Target, a CHAD domain-containing protein from Bacillales: MENLTAEEKQQSVEAFKSIIRKSEKALSHMKTDAPQTRLLEKRMKAARIGAETLLARWEGRELDVCKTDLIEAKKELASLLLTLPSFLKRSKEGSGQRTYIMRRIEAIKVAVFYLDDLIEKIE

Starting design, a 77-residue minibinder: STLPEQVERVLALVRELLAKSEESDSIRLPRALAEDSAAALRATMASEDAGGPRGLARLRAIKFMLTEISFQILEDQ

Modelled complex:
Amino acid sequence: MENLTAEEKQQSVEAFKSIIRKSEKALSHMKTDAPQTRLLEKRMKAARIGAETLLARWEGRELDVCKTDLIEAKKELASLLLTLPSFLKRSKEGSGQRTYIMRRIEAIKVAVFYLDDLIEKIE
Amino acid sequence: STLPEQVERVLALVRELLAKSEESDSIRLPRALAEDSAAALRATMASEDAGGPRGLARLRAIKFMLTEISFQILEDQ
Repeated sequence: MENLTAEEKQQSVEAFKSIIRKSEKALSHMKTDAPQTRLLEKRMKAARIGAETLLARWEGRELDVCKTDLIEAKKELASLLLTLPSFLKRSKEGSGQRTYIMRRIEAIKVAVFYLDDLIEKIE
Repeated sequence: STLPEQVERVLALVRELLAKSEESDSIRLPRALAEDSAAALRATMASEDAGGPRGLARLRAIKFMLTEISFQILEDQ
């Protein structure tokens, strides 16, 4: 994790911003009380915490997120690491879709690593 | 509701979303993964592990996959 280039760091933050933007668009077309709406809201909150965690680590910003929310965000992001590799494997070689999936996977791995470190240190 | 019932409901949602989607190169990936997930569900339910810890873990993984498939479809709408 310490060996990320500036470009890789920028790509990781942009991957989380893309998740958030696309989730907001999807939510705008959904019923507010549907089960999938609540699940997508949780995923989006986790993506925001993921982005904030990266920015705190790389830019020295304060991270004002309670331990309970850090734990939930790690859980939600880790669940994507259980699913996105299957998307990557089935995606077309050389496609923009494959690149997009790879960037999400890499960003999430970094965020989960830093979240795990933060959660361990907070008592 | 039971975990198999929850998985069946998310599969039904994914099938509905796929049926409403325009045929395109981008929908090919979610459709293929939905077919894989449906096959995995049938296999898990037919196995002797279905009600045990390993079967439940497989059902949870299938549910996570179908949920992510649904979000990928919605993101592209």

The site is mostly helical. On the target, it includes the basic residues K22, R43, R90 and R104, the nonpolar M30, L39, L40 and F87, and polar groups such as Q36, T83, Q97 and Y100. The binder meets it with L13 from helix 1, with L29, L33 and D36 from helix 2, and with a face of helix 3 running from the mid-sixties to E75. All structures and changes in binding described here are computed, not measured.

## Round 1: E75K

With E75K, the binder's predicted hold on the target loosens sharply. In the starting design, this helix 3 glutamate forms salt bridges with the target's R43 and R104, hydrogen-bonds to Y100 and rests against K22. The variant cannot be placed reliably, so its contacts are unknown. Repulsion is a likely cause, since lysine brings a positive charge into an already basic patch. The starting design remains the running best.

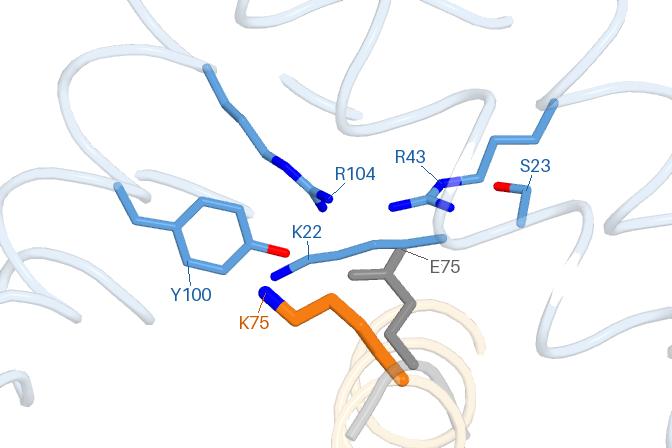
E75K overlaid on the earlier pose near target K22, R43, Y100 and R104, with the old side chain gray, the new one orange and target residues blue. Only one of the repeated predictions is pictured each time, with dashes for its possible hydrogen bonds; a bond that most other predictions lack is treated as absent in the text.

## Round 2: F71M

The computed effect of F71M on binding is strongly unfavorable. The binder's F71, on helix 3, lies against the target's L39, L40 and R43, and with methionine no dependable pose emerges. A flexible chain may cover this surface less well than a broad, rigid ring does. The mutation is dropped.

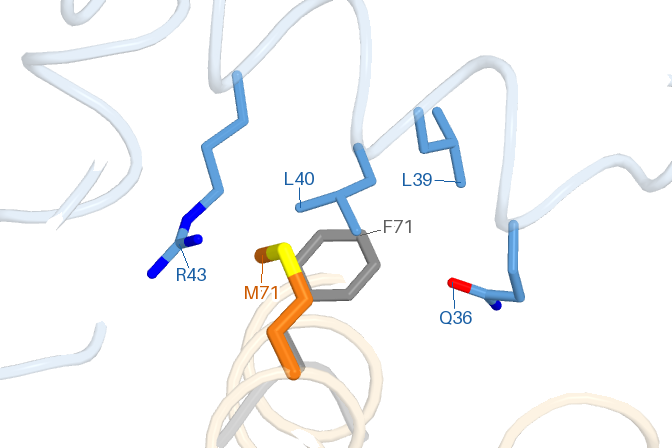
F71M overlaid on the earlier pose, beside target Q36, L39, L40 and R43.

## Round 3: S26N

The mutation is S26N, and the predicted hold on the target is tighter. Serine at this helix 2 position only grazes the target's Q97, whereas asparagine makes a backbone hydrogen bond to it. Because the bond involves backbone, the gain may reflect how this part of the helix sits more than any need for an amide side chain. S26N joins the running best.

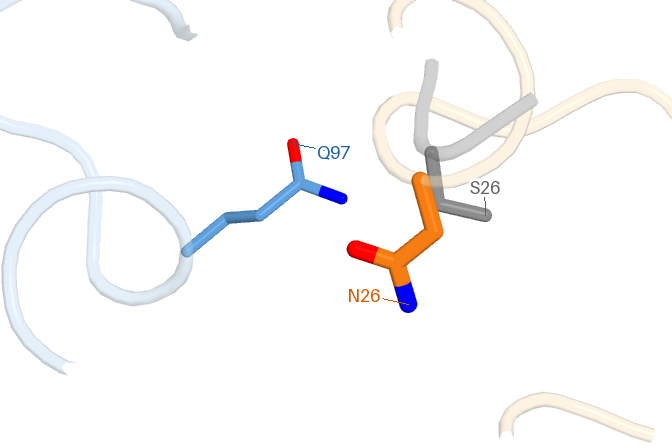
S26N beside target Q97.

## Round 4: L29I

The binder receives L29I, and the predicted outcome is a steep decline in binding. Its L29, on helix 2, touches the target's F87, R90, S91 and Q97, but isoleucine keeps no lasting contact and the pose shifts. The binder also loses the hydrogen bonds from N26 to target Q97 and from Q72 to target Y100, along with M65's contact with target F87. Isoleucine is as large and as nonpolar as leucine but branches closer to the backbone, so shape is the probable problem. L29 stays.

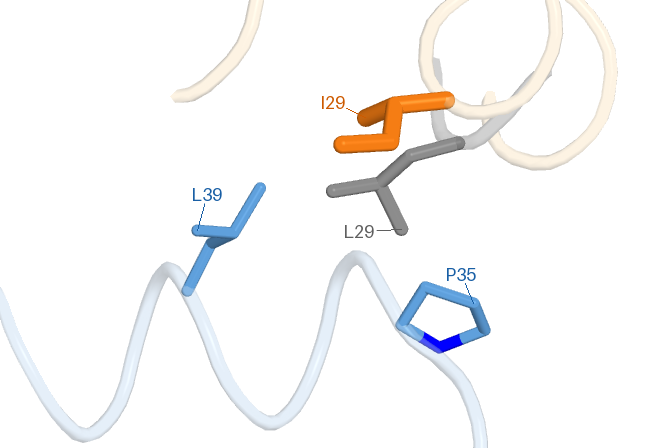
L29I near target P35 and L39, with the old binder overlaid on the new pose.

## Round 5: R28I/F71M/E75L

Relative to the running best, R28I/F71M/E75L makes the modelled interaction much weaker. Binder position 28, on helix 2, stays clear of lasting contact with either side chain. M71 keeps the target's L39 and L40 and picks up R43, but gives up Q36, which the binder's L74 now touches. L75 lies against the target's K22, S23 and L40 but cannot form the salt bridges to R43 and R104. The binder's hydrogen bonds to target Q97 and Y100 also go.

The lost charge pairing is a plausible cause, though F71M has already been costly alone and the blame cannot be divided. None of the three is kept.

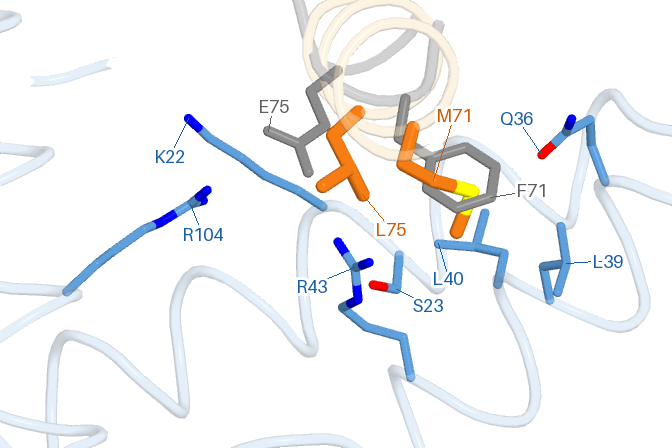
E75L and F71M among target K22, S23, Q36, L39, L40, R43 and R104.

## Round 6: L29W/L33H/F71W

Adding L29W/L33H/F71W should make binding far weaker. The binder's L33 sits one turn along helix 2 from L29 and touches the target's S86, F87 and R90, while F71 covers the target's Q36, L39 and L40. The variant has no trustworthy placement. The tryptophans may crowd their sites, and histidine brings polarity next to the target's F87 ring, but these effects cannot be separated. The running best stands.

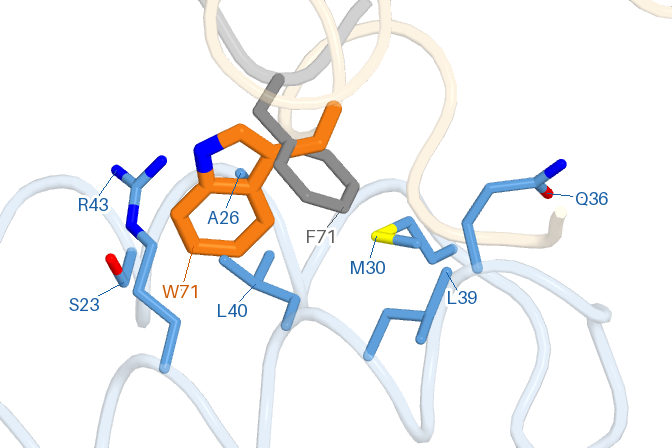
F71W overlaid on the earlier pose, near target M30, Q36, L39, L40 and R43.

## Round 7: L13G/L29Y/E75D

With L13G/L29Y/E75D, the computed hold on the target is much looser. Again the complex is too uncertain to read new contacts from. Glycine removes the side chain that meets the target's Q36 and may destabilize binder helix 1. Tyrosine adds bulk beside the target's F87, and aspartate shortens the reach toward its R43 and R104. Any of these could contribute, and all are discarded.

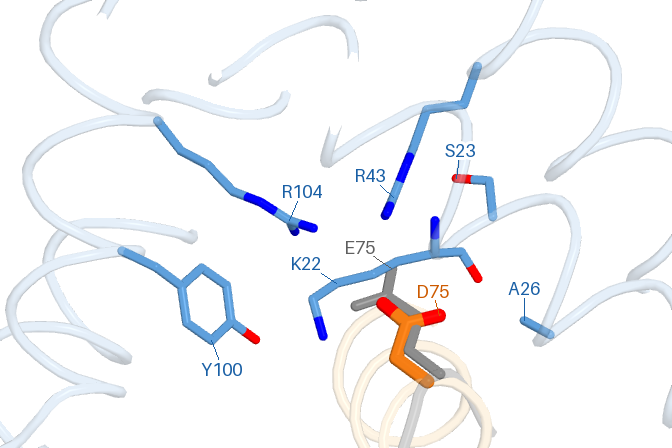
E75D overlaid on the earlier pose, near target K22, R43, Y100 and R104.

## Round 8: L33V

For L33V, the predicted effect on binding is heavily unfavorable. Leucine here spans the target's S86, F87 and R90, while the valine variant settles into no reliable arrangement. Valine is shorter and less suited to a helix, so it may fall short of that surface or unsettle helix 2 of the binder. L33 is retained.

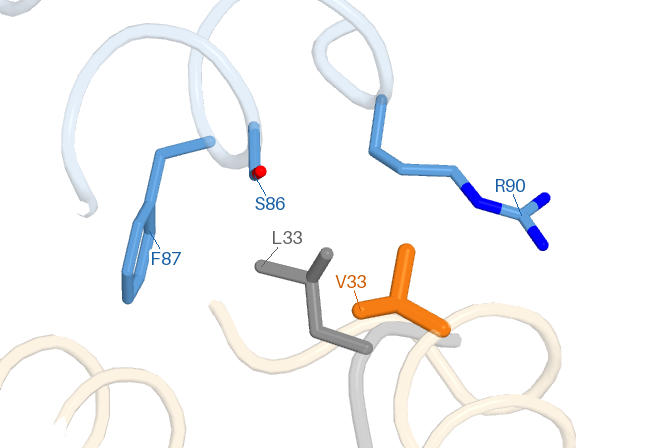
L33V overlaid on the earlier pose, beside target S86, F87 and R90.

## Round 9: F64H

Next comes F64H, which tightens the predicted hold on the target. The binder's F64, on helix 3, rests against the target's S79 and T83. Histidine preserves those contacts and adds a hydrogen bond to the backbone of S79. A ring with polar nitrogens plausibly suits these small polar residues better than a plain hydrocarbon ring. F64H is carried forward alongside S26N.

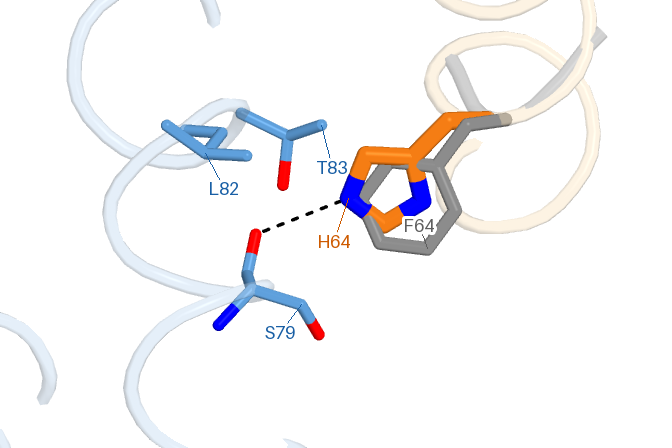
F64H beside target S79, L82 and T83.

## Round 10: E22P/N26S/H64M

The binder now takes E22P/N26S/H64M, and the modelled outcome is an improvement in binding. Position 22 lies in a binder loop and makes no sustained target contact before or after, although proline could stiffen that loop. The restored S26 keeps the backbone hydrogen bond to the target's Q97, so that bond does not require asparagine. M64 gives up the target's S79, hydrogen bond included, and lies against L82 and T83.

Helix 3 also gains contacts, with binder M65, E68 and I69 meeting target S86, L84 and F87 respectively. Meanwhile binder A32 leaves target R90, L74 leaves target A26, and Q77 loses a backbone hydrogen bond to target K25. Closer nonpolar packing may outweigh these losses, but no single mutation can be credited. The running best now differs from the start by E22P/F64M.

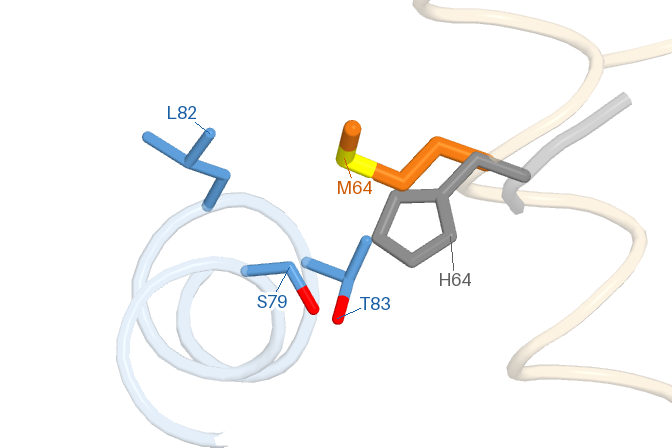
H64M beside target S79, L82 and T83.

## Round 11: S26A

Relative to the running best, S26A makes the predicted interaction neither stronger nor weaker. Alanine keeps the backbone hydrogen bond to the target's Q97, and the binder's M64 picks up target S79. The serine hydroxyl appears dispensable, as one would expect for a bond made through the main chain. With no clear gain, S26 stays.

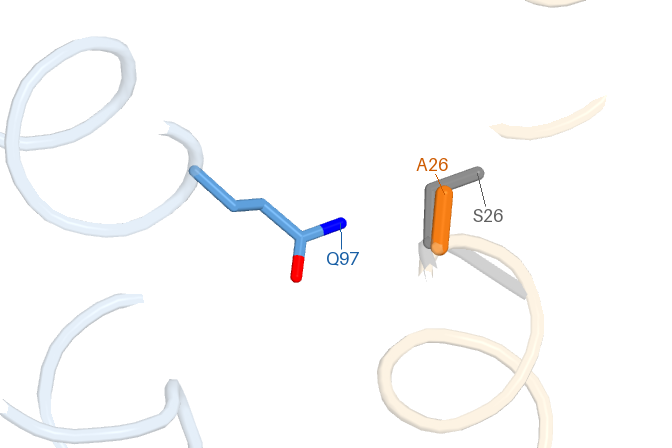
S26A beside target Q97.

## Round 12: E75N

Adding E75N should make binding weaker. Asparagine still touches the target's K22, but the salt bridges to R43 and R104 disappear. Elsewhere, the binder loses S26's bond to target Q97, E68's contact with target L84 and D76's salt bridge to target K22. A short, neutral amide seems unable to replace glutamate between the arginines, and E75 is kept.

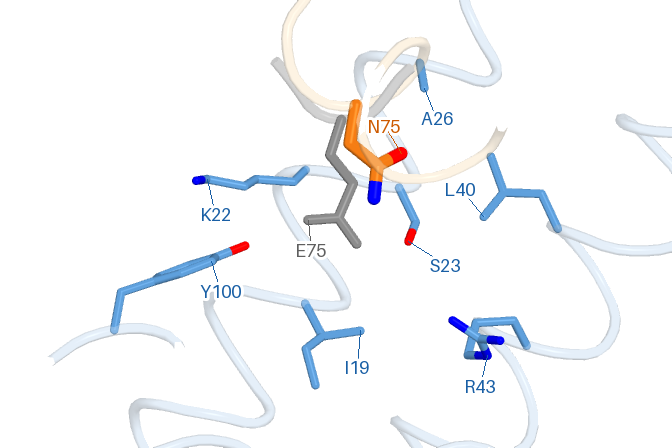
E75N near target K22, S23, L40, R43 and Y100.

## Round 13: E68Y

With E68Y, the modelled hold on the target loosens greatly. The binder's E68, on helix 3, pairs with the target's R43 while lying against L80, T83, L84 and F87. Tyrosine keeps most of that packing and hydrogen-bonds to target S79, but loses L84 and the salt bridge. Binder A32 and L74 regain target R90 and A26, while binder S70 loses its hydrogen bond to target Q36. The new contacts apparently do not make up for the charge pairing, and the mutation is set aside.

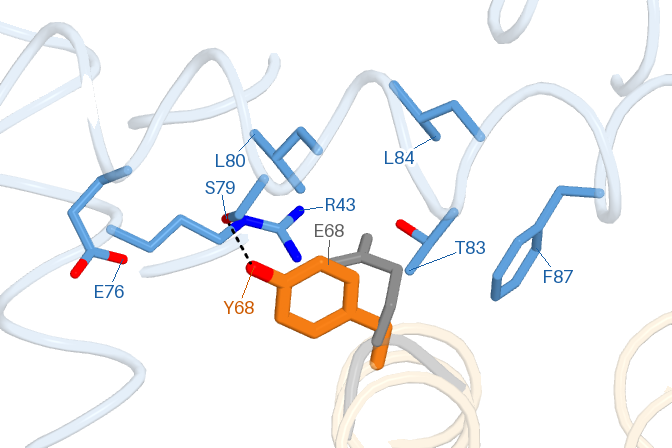
E68Y among target R43, S79, L80, T83, L84 and F87.

## Round 14: L13I/L29F/F71M

The expected effect of L13I/L29F/F71M on binding is strongly unfavorable. I13 still meets the target's Q36, F29 keeps leucine's partners and adds target I101, and M71 loses target Q36. Binder S26, L33 and E68 lose their links to target Q97, S86 and L80 respectively. The larger ring at position 29 may displace its neighbors, but the contacts do not single out a cause. The running best is unchanged.

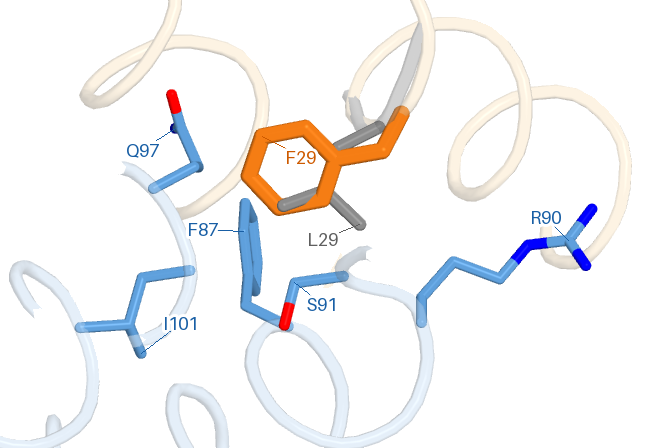
L29F among target F87, R90, S91, Q97 and I101.

## Round 15: E75R

Here the mutation is E75R, and the predicted hold is far looser. Arginine touches the target's K22 and Y100 and hydrogen-bonds to the latter, but it forfeits the salt bridges and places a positive charge close to target R104. Binder S26 and E68 also lose target Q97 and L84. Together with E75K, this suggests that the patch resists basic side chains, even one that finds a hydrogen bond. E75 remains.

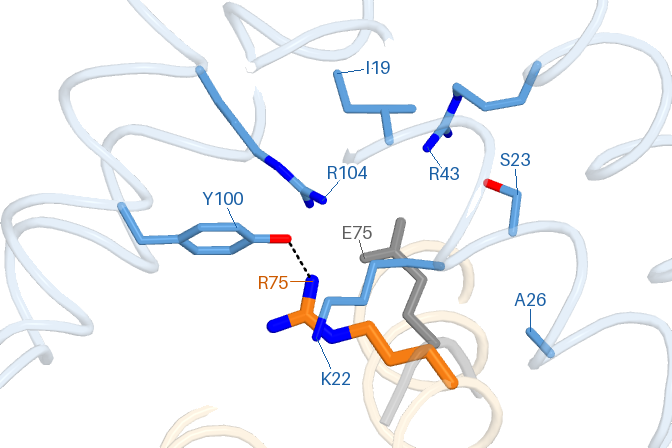
E75R near target K22, R43, Y100 and R104.

## Round 16: L33M/T67I/F71M

The binder is given L33M/T67I/F71M, and the computed outcome is essentially no change in binding. M33 keeps the target's S86, F87 and R90, perhaps because methionine has the reach that valine lacks. Position 67, on helix 3, only brushes the target's Q36 and L39 as either threonine or isoleucine. M71 retains target L39, L40 and R43 but not Q36. Binder M65 loses target S86, and E68 loses target L80 and L84.

F71M is tolerated here despite its large predicted cost in round 2. Its effect may depend on the surrounding sequence, and the contacts do not explain why. The set is not adopted.

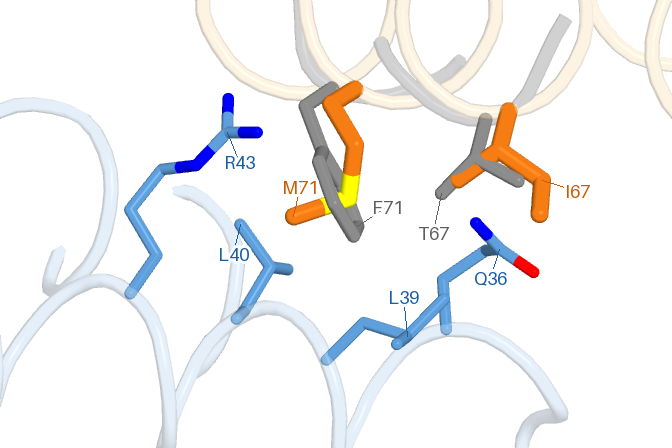
F71M and T67I beside target Q36, L39, L40 and R43.

## Round 17: E75D

Relative to the running best, E75D makes the predicted interaction much weaker. Aspartate keeps the contact with the target's K22 and the salt bridge to R104, but no longer pairs with R43. Binder E68 loses target L80, and binder D76 loses its salt bridge to target K22. Glutamate's extra carbon seems necessary to engage both arginines. The contacts leave unexplained why aspartate fares worse than neutral asparagine. The mutation is dropped.

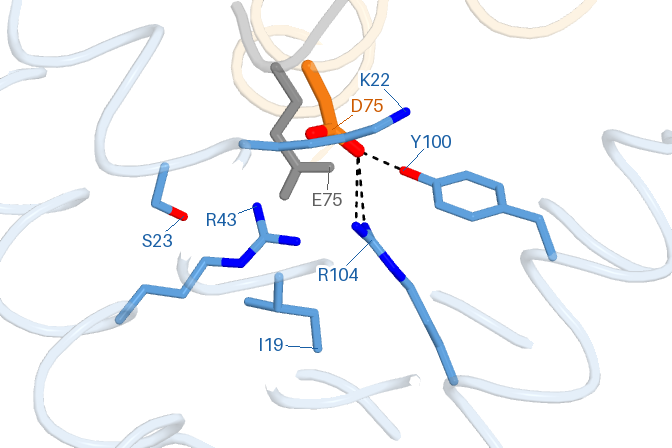
E75D near target K22, R43, Y100 and R104.

## Round 18: D76N

Adding D76N should leave binding about the same. The binder's D76, on helix 3, forms a salt bridge with the target's K22, which asparagine only skims. Binder M64 gains target S79. This bridge, close to the binder's end, seems to contribute little compared with those of neighboring E75. The running best keeps D76.

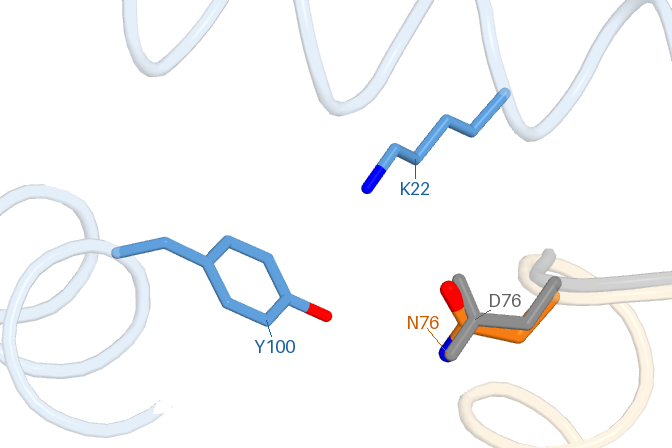
D76N near target K22 and Y100.

## The final design and what the target wants

The best design overall comes from round 10 and carries E22P/F64M relative to the start. Its predicted binding is far better than the starting design's, and its interface is modelled with confidence.

Final sequence: STLPEQVERVLALVRELLAKSPESDSIRLPRALAEDSAAALRATMASEDAGGPRGLARLRAIKMMLTEISFQILEDQ

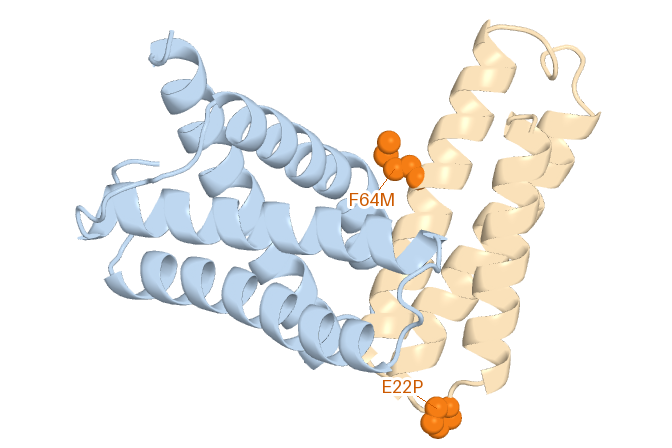
The final complex, with the target pale blue, the binder pale orange and the side chains changed by E22P/F64M as orange spheres.

The predictions favor glutamate at binder positions 68 and 75, both pairing with the target's R43 and E75 also reaching R104. At 75, both charge and length appear to matter, so basic, neutral and shorter acidic replacements are best avoided. At 68, tyrosine's hydrogen bond is a poor trade for the salt bridge.

Around the target's F87 and R90, they favor leucine at binder positions 29 and 33. Isoleucine at 29 and valine at 33 each carry a large predicted cost. Aromatic residues at these positions appear only in combinations that fare badly, while methionine at 33 is tolerated in one. Phenylalanine is the safer choice at binder position 71, over the target's L39 and L40, since methionine holds up in just one setting.

There is more freedom elsewhere on the binder. Position 64 is predicted to do better with histidine than with phenylalanine, and the best design has methionine there, against the target's L82 and T83, together with proline in the loop at 22. Position 26 can keep its backbone bond to the target's Q97 as serine, asparagine or alanine, and position 76 can give up its charge with little predicted effect.